# A helical minibinder against a Chloroflexota isochorismatase

## The starting design and its pose

The target is an isochorismatase from Chloroflexota. All complexes described here are modeled, and every binding outcome is a prediction drawn from those models.

Target sequence: MKKALLILDPQNDFFGEDNPNLSTFQATVPVINAAIAIFRDQHWPVIFIQHTSTRKPEGSENWKIHQQFNHQSDDICLNKTHYSAFWKTDLETTLKEKQVDSVILCGYMSEYCVLSTLRAALERGFTAVILESSIASLDDVLTQFTLKISPKIRMDQLQ

Starting binder, 63 residues: DEEDERERRQFYEIKILILNYLKEKYREMLKKNPGNMDDKERKQLKRYKRAIKRVSKKLREMQ

Modelled complex:
Amino acid sequence: MKKALLILDPQNDFFGEDNPNLSTFQATVPVINAAIAIFRDQHWPVIFIQHTSTRKPEGSENWKIHQQFNHQSDDICLNKTHYSAFWKTDLETTLKEKQVDSVILCGYMSEYCVLSTLRAALERGFTAVILESSIASLDDVLTQFTLKISPKIRMDQLQ
Amino acid sequence: DEEDERERRQFYEIKILILNYLKEKYREMLKKNPGNMDDKERKQLKRYKRAIKRVSKKLREMQ
């Protein structure tokens, strides 16, 4: 079973002082970076997915991957304009070309892009799970809801 | 187009599910000990109330 890590919306937009739940977003970064290290060590794909919108147009400061993430220039990066990372992107094709059948989801926001991408992955026949402690939203009860209704995995289960 | 409308409808239905869940949890917390909540319980009630307001606003914007 070949796995890929999907890192959703890891962008500066969520790391400004205007985020009322900033500390929760910051707490996910070391968890996501640990998962990145595991996936690179296993030679499993690490895929960064950036959201482009009028609020965060491509190339803007808000759009850029937040510098605390261990992003490398040769990582796969996809742009999306919808909540699901599968919608109008090359994600499904990329996963199939790399013979991935299982995706591990992390990033933001729990009840938007994470939940939408999870459901889209399942509908397309992928095994899909959320990495615990790696997702966040403006209100923690929305993260709790997302985790309650979703298949999930602990960090110590990634290997 | 028709696929964009289908995706919008799916997101709308997800938000309704979230709203119903949040309202149920909020009502359960109010019934528990309405006059005797400690500070942790009061903070959690406020979090649910805030989340309900945000999801309700999003649903109105999608109509």

The binder's first helix makes most of the contacts. Its Glu3, Asp4 and Glu7 gather around the target's loop residue Trp87, and Asp4 forms a salt bridge with target Lys88. Further along, Phe11 and Lys15 lie against target Tyr83 and Tyr112, while Ile18, Tyr21 and Leu22 cover a hydrophobic patch of target Val141, Leu142 and Phe145. From the second helix, Arg50 and Arg54 pair with target Asp139.

Each round mutates the parent sequence, the best design so far, and is judged against it.

## The target's Trp87 and Asp139 loops

Round 1. Following Asp4Tyr and Leu22Ser, the complex shows impaired predicted binding. The variant has no reliable pose, so only the old contacts offer clues. Tyrosine cannot keep Asp4's salt bridge to target Lys88, and serine is small and polar where Leu22 touched target Val141 and Leu142. Either change could be responsible.

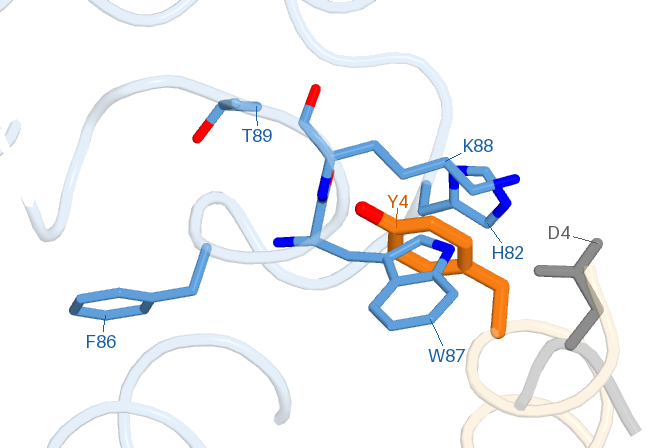
Asp4Tyr, laid onto the parent's pose near target Trp87 and Lys88, with the old side chain gray, the new one orange and target residues blue. The close-ups each come from a single predicted structure, whose polar contacts are dashed; the discussion ignores those that don't recur across predictions.

Round 2. The Glu7Leu, Arg54Glu variant's computed affinity is seemingly lower than the parent's. Again no pose can be trusted. Glu7 lay against target His82 and Trp87, and Arg54 paired with target Asp139. Replacing that arginine with an acid may turn attraction into repulsion, but the mutations are not tested separately.

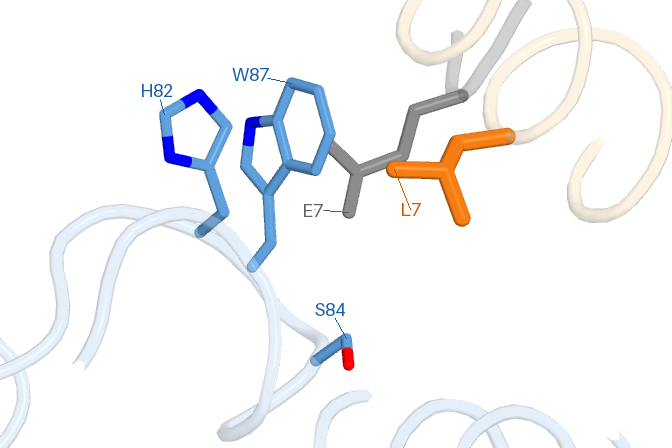
Glu7Leu beside target His82, Ser84 and Trp87.

Round 3. Ile18Leu, Arg27Gln, Ala51Tyr and Ser56Glu are evaluated together, and the result is predicted to be a far tighter binder. It becomes the parent sequence.

Leu18 keeps isoleucine's contact with target Phe145 and trades Glu111 for the hydrophobic Leu142. Where Ala51 merely touched target Asp139, Tyr51 hydrogen-bonds to it and also reaches Val141. Binder positions 27 and 56 make no lasting contact before or after. The pose shifts, bringing binder Ile14 onto target Leu115, Leu17 onto Phe145 and Arg47 into a salt bridge with Asp139, while binder Lys15 slips from Tyr112. A closer hydrophobic fit is a plausible reason, though no single mutation can take the credit.

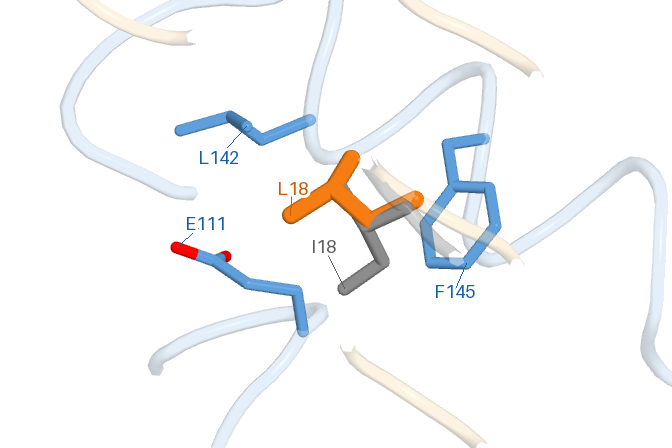
Ile18Leu among target Glu111, Leu142 and Phe145.

## Along the binder's first helix

Round 4. The Gln10Lys, Leu17Asn form is predicted to grip the target far less tightly. Lys10 turns glutamine's hydrogen bond with target Glu123 into a salt bridge, and Asn17 still touches target Phe145. The contacts alone do not explain the drop. Possibly a polar amide is a poor cover for the aromatic ring, or lysine sits uneasily near target Arg119.

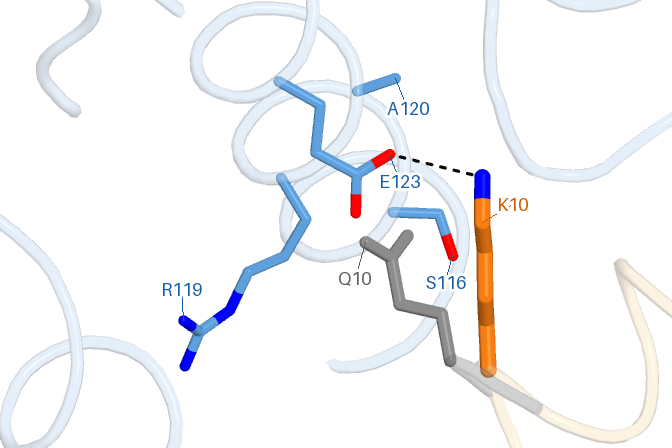
Gln10Lys near target Arg119, Ala120 and Glu123.

Round 5. Following Asp4Phe, modeled binding is essentially unchanged, and the parent stays. Both side chains rest on target Trp87. Binder Glu3 gains a salt bridge to target Arg124, without evident benefit. This position tolerates an aromatic ring, which hints that Leu22Ser mattered in round 1, although the parent and the ring differed there.

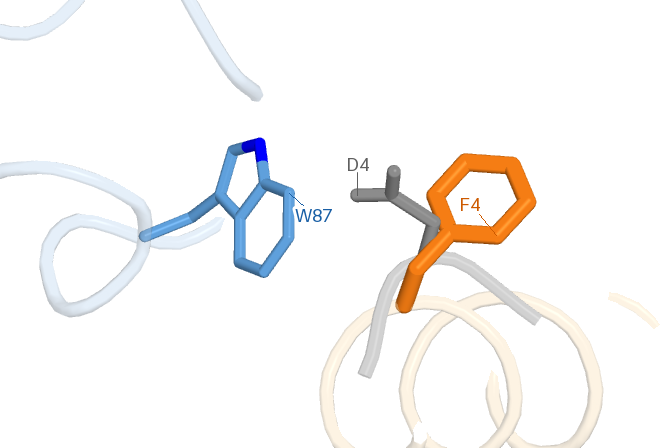
Asp4Phe next to target Trp87.

Round 6. The Lys15Met variant's predicted affinity appears higher than the parent's, and the mutation is carried forward. Lysine only grazed target Tyr112, whereas methionine settles against it. A flexible, uncharged chain probably covers the ring without the cost of burying a charge. Elsewhere, binder Asp4 recovers a hydrogen bond to target Trp87 and Glu3 pairs with Arg124.

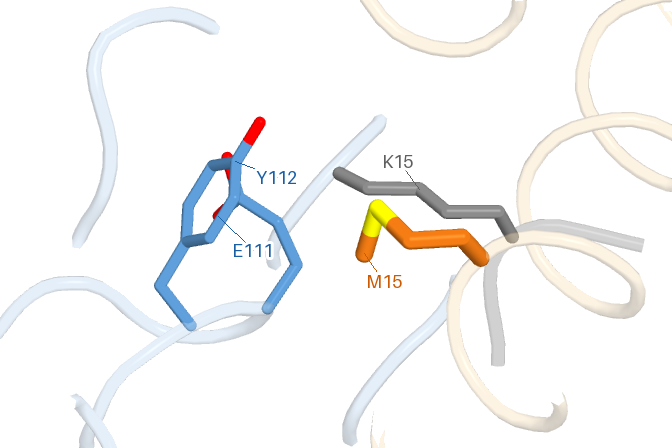
Lys15Met beside target Glu111 and Tyr112.

Round 7. Glu7Arg is evaluated next, giving a looser binder in the prediction. Arginine still lies on target Trp87, but glutamate's salt bridge to target Arg124 is gone. Binder Asp4 also loses its polar links to Trp87 and Lys88. A positive charge seems poorly suited to this basic corner of the target.

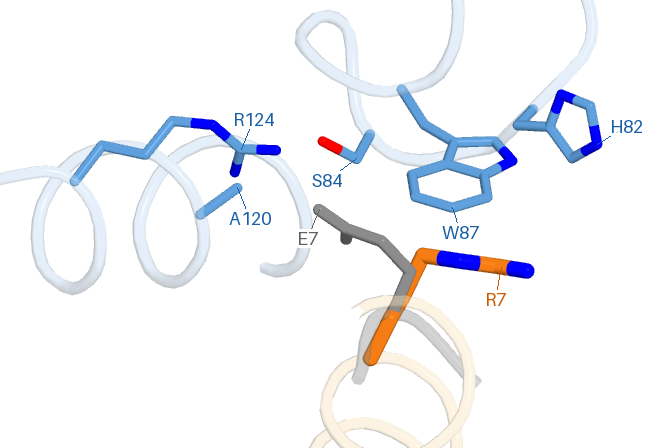
Glu7Arg near target Trp87 and Arg124.

Round 8. The Leu18Met form is expected to grip about as tightly as the parent, so leucine stays. In these models both residues touch target Glu111 and Phe145, suggesting that either similarly sized hydrophobic chain fills the space.

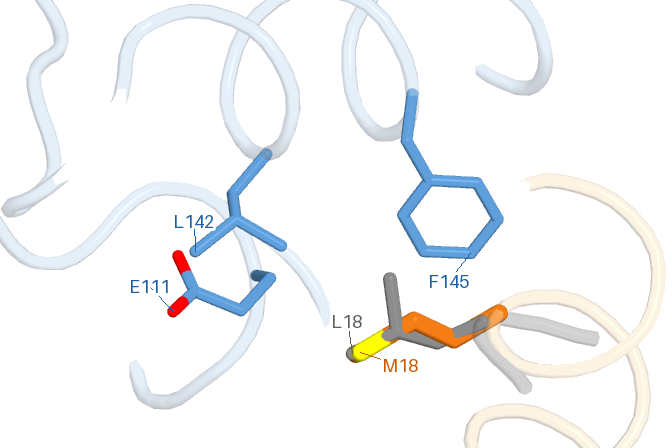
Leu18Met among target Glu111, Leu142 and Phe145.

Round 9. Following Glu7Tyr, predicted binding holds about level, and the parent is kept. As with arginine, the bridge to target Arg124 and binder Asp4's polar links disappear. Tyrosine, however, spreads over target His82, Ser84 and Trp87 and hydrogen-bonds to the backbone of Tyr83. These contacts may repay the loss.

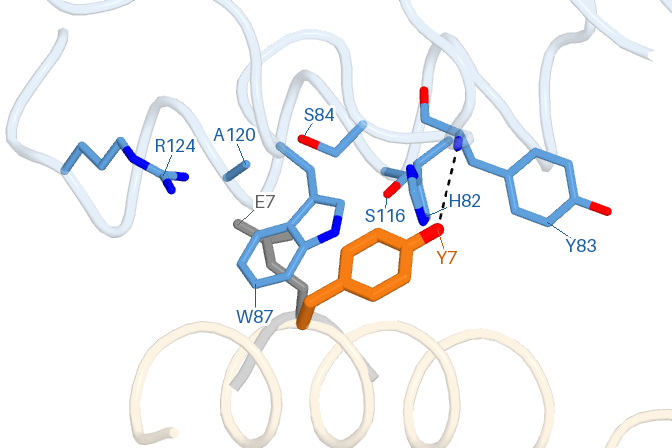
Glu7Tyr with target His82, Tyr83, Ser84, Trp87 and Arg124.

## Where both binder helices meet the target

Round 10. The variant with Phe11Gln, Tyr48Trp, Tyr51Met and Lys58Met seemingly matches the parent in computed affinity, and is not adopted. Gln11 keeps target Tyr83, leaves Tyr112 and hydrogen-bonds to Ser116. Trp48 sits on target Val141 as tyrosine did. Met51 gives up the hydrogen bond to target Asp139 but reaches Leu142, while Met58 loses the one to Tyr83 and hardly meets Tyr112. Gains and losses may cancel, or each change may matter little.

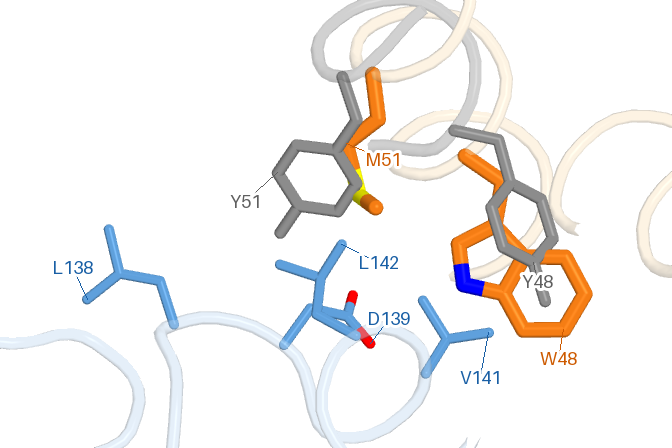
Tyr51Met and Tyr48Trp near target Asp139, Val141 and Leu142.

Round 11. Asp4Asn, Tyr21Phe, Tyr48His and Lys58Asn are evaluated as a set, and the predicted binder is far looser. Asn4 stays on target Trp87 but loses the hydrogen bond to it and the bridge to Lys88. Phe21 extends from target Phe145 to Val141, Gln144 and Lys148, and His48 keeps Val141. Asn58 hydrogen-bonds to target Tyr112 instead of Tyr83. Binder Met15 also leaves Tyr112, and Ile14 leaves Ser116. The central packing may have loosened, but the responsible mutation is unclear.

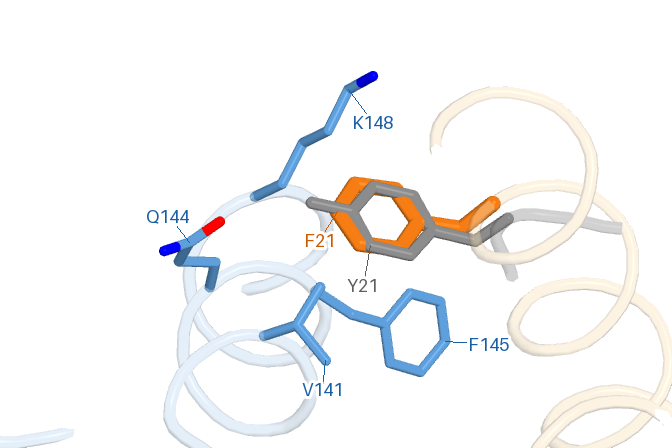
Tyr21Phe with target Val141, Gln144, Phe145 and Lys148.

## The middle of the first helix and its flanks

Round 12. The Met15Phe form grips far less tightly in the model. Phenylalanine still touches target Tyr112, but binder Arg8, Ile14 and Leu18 lose contact with target Trp87, Ser116 and Glu111, respectively. The rigid ring may prop the helix away. Taken with round 6, this suggests the site needs a chain that is both nonpolar and pliable.

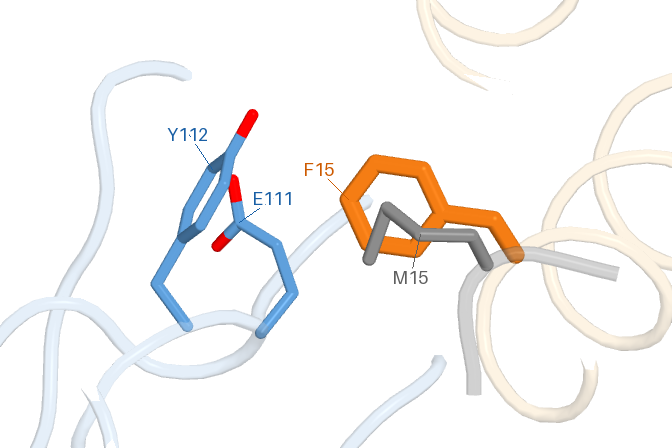
Met15Phe beside target Glu111 and Tyr112.

Round 13. Following Phe11Lys, Ile14Met, Leu18Met and Tyr21Trp, predicted binding is greatly impaired. No dependable pose emerges. In the parent, Phe11 lies on target Tyr83 and Tyr112, Ile14 on Leu115, Ser116 and Arg119, and both Leu18 and Tyr21 on Phe145. Leu18Met alone was neutral, so suspicion falls on the new charge at 11, the altered shape at 14 or the added bulk at 21.

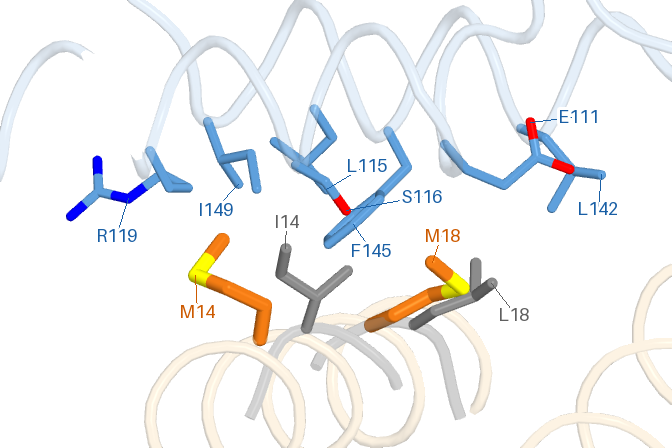
Ile14Met and Leu18Met near target Leu115, Ser116, Arg119 and Phe145.

Round 14. The Glu7Val variant's predicted affinity appears far lower than the parent's. Valine touches target Trp87 but offers neither glutamate's bridge to Arg124 nor tyrosine's wider contacts. Binder Arg8 and Ile14 also lose target Trp87 and Ser116. Valine's β-branched shape, generally unfavorable in helices, may add to the cost.

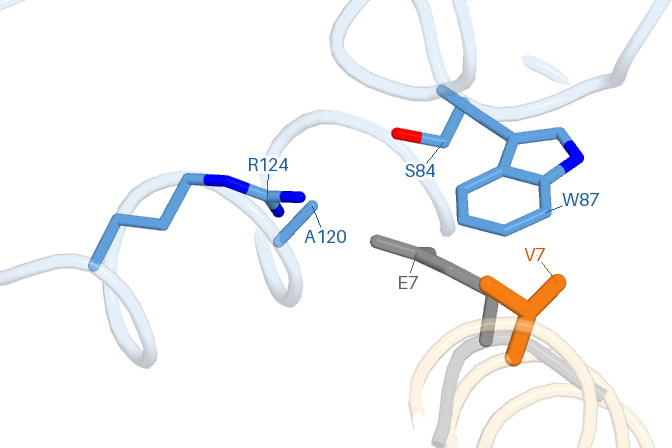
Glu7Val near target Ser84, Trp87 and Arg124.

Round 15. Gln10Leu and Tyr26Val are evaluated together, and the result is a tighter binder by prediction. It becomes the parent sequence. Glutamine hydrogen-bonded to target Glu123 and the backbone of Ala120. Leucine instead nestles against Ala120 and the side chains of Arg119 and Glu123, whose carbon stems can offer a nonpolar surface. Binder Arg9 now pairs with Glu123. Position 26 has no persistent target contact in either form, so Leu10 is the likelier contributor, although it is not tested alone.

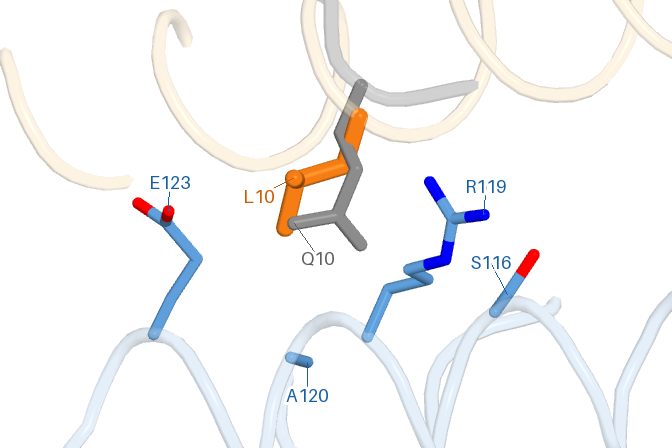
Gln10Leu among target Arg119, Ala120 and Glu123.

## The second helix, away from the target

Round 16. The Leu45Val form is predicted to grip just about as tightly, and the parent stays. Neither side chain on the binder's second helix makes steady contact with the target, which fits the lack of effect.

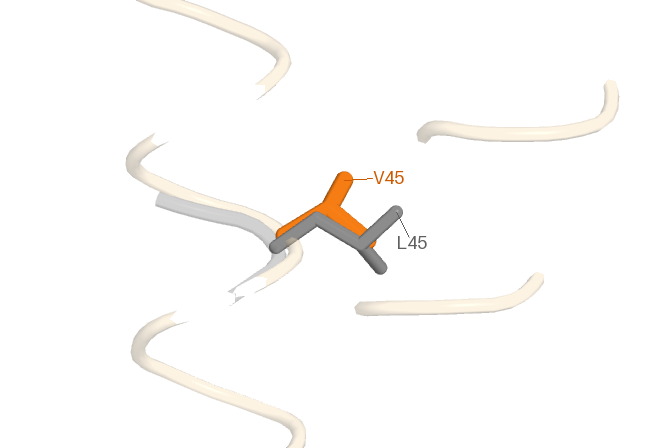
Leu45Val, with no target residue close enough to draw.

## The final design

The best design comes from round 15 and carries Gln10Leu, Lys15Met, Ile18Leu, Tyr26Val, Arg27Gln, Ala51Tyr and Ser56Glu. It is predicted to bind far better than the starting design, with a confidently modeled interface.

Final binder: DEEDERERRLFYEIMILLLNYLKEKVQEMLKKNPGNMDDKERKQLKRYKRYIKRVEKKLREMQ

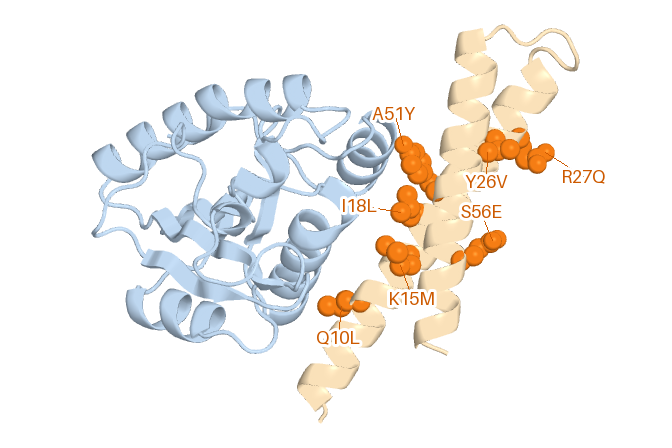
The final complex, with the target pale blue, the binder pale orange and side chains that differ from the start as orange spheres.

## What this target wants

The predictions favor a largely nonpolar stripe along the binder's first helix. Leu10 lies by target Ala120, Phe11 on Tyr83 and Tyr112, and Ile14 on Leu115. Leu17, Leu18 and Tyr21 cover target Phe145. Binder position 15 does best with flexible methionine against Tyr112, and position 18 accepts leucine or methionine.

Polar contacts flank this stripe. Binder Glu3 and Glu7 pair with target Arg124, and Asp4 with Lys88, though phenylalanine at 4 or tyrosine at 7 is tolerated. On the second helix, Arg47 and Tyr51 engage target Asp139, while Tyr48 and Tyr51 cover Val141.

The predictions argue most directly against phenylalanine at binder position 15 and arginine or valine at 7. With less certainty, since these came in combinations, they also discourage lysine at 10 or 11, small polar residues at 17 or 22, and an acid facing target Asp139.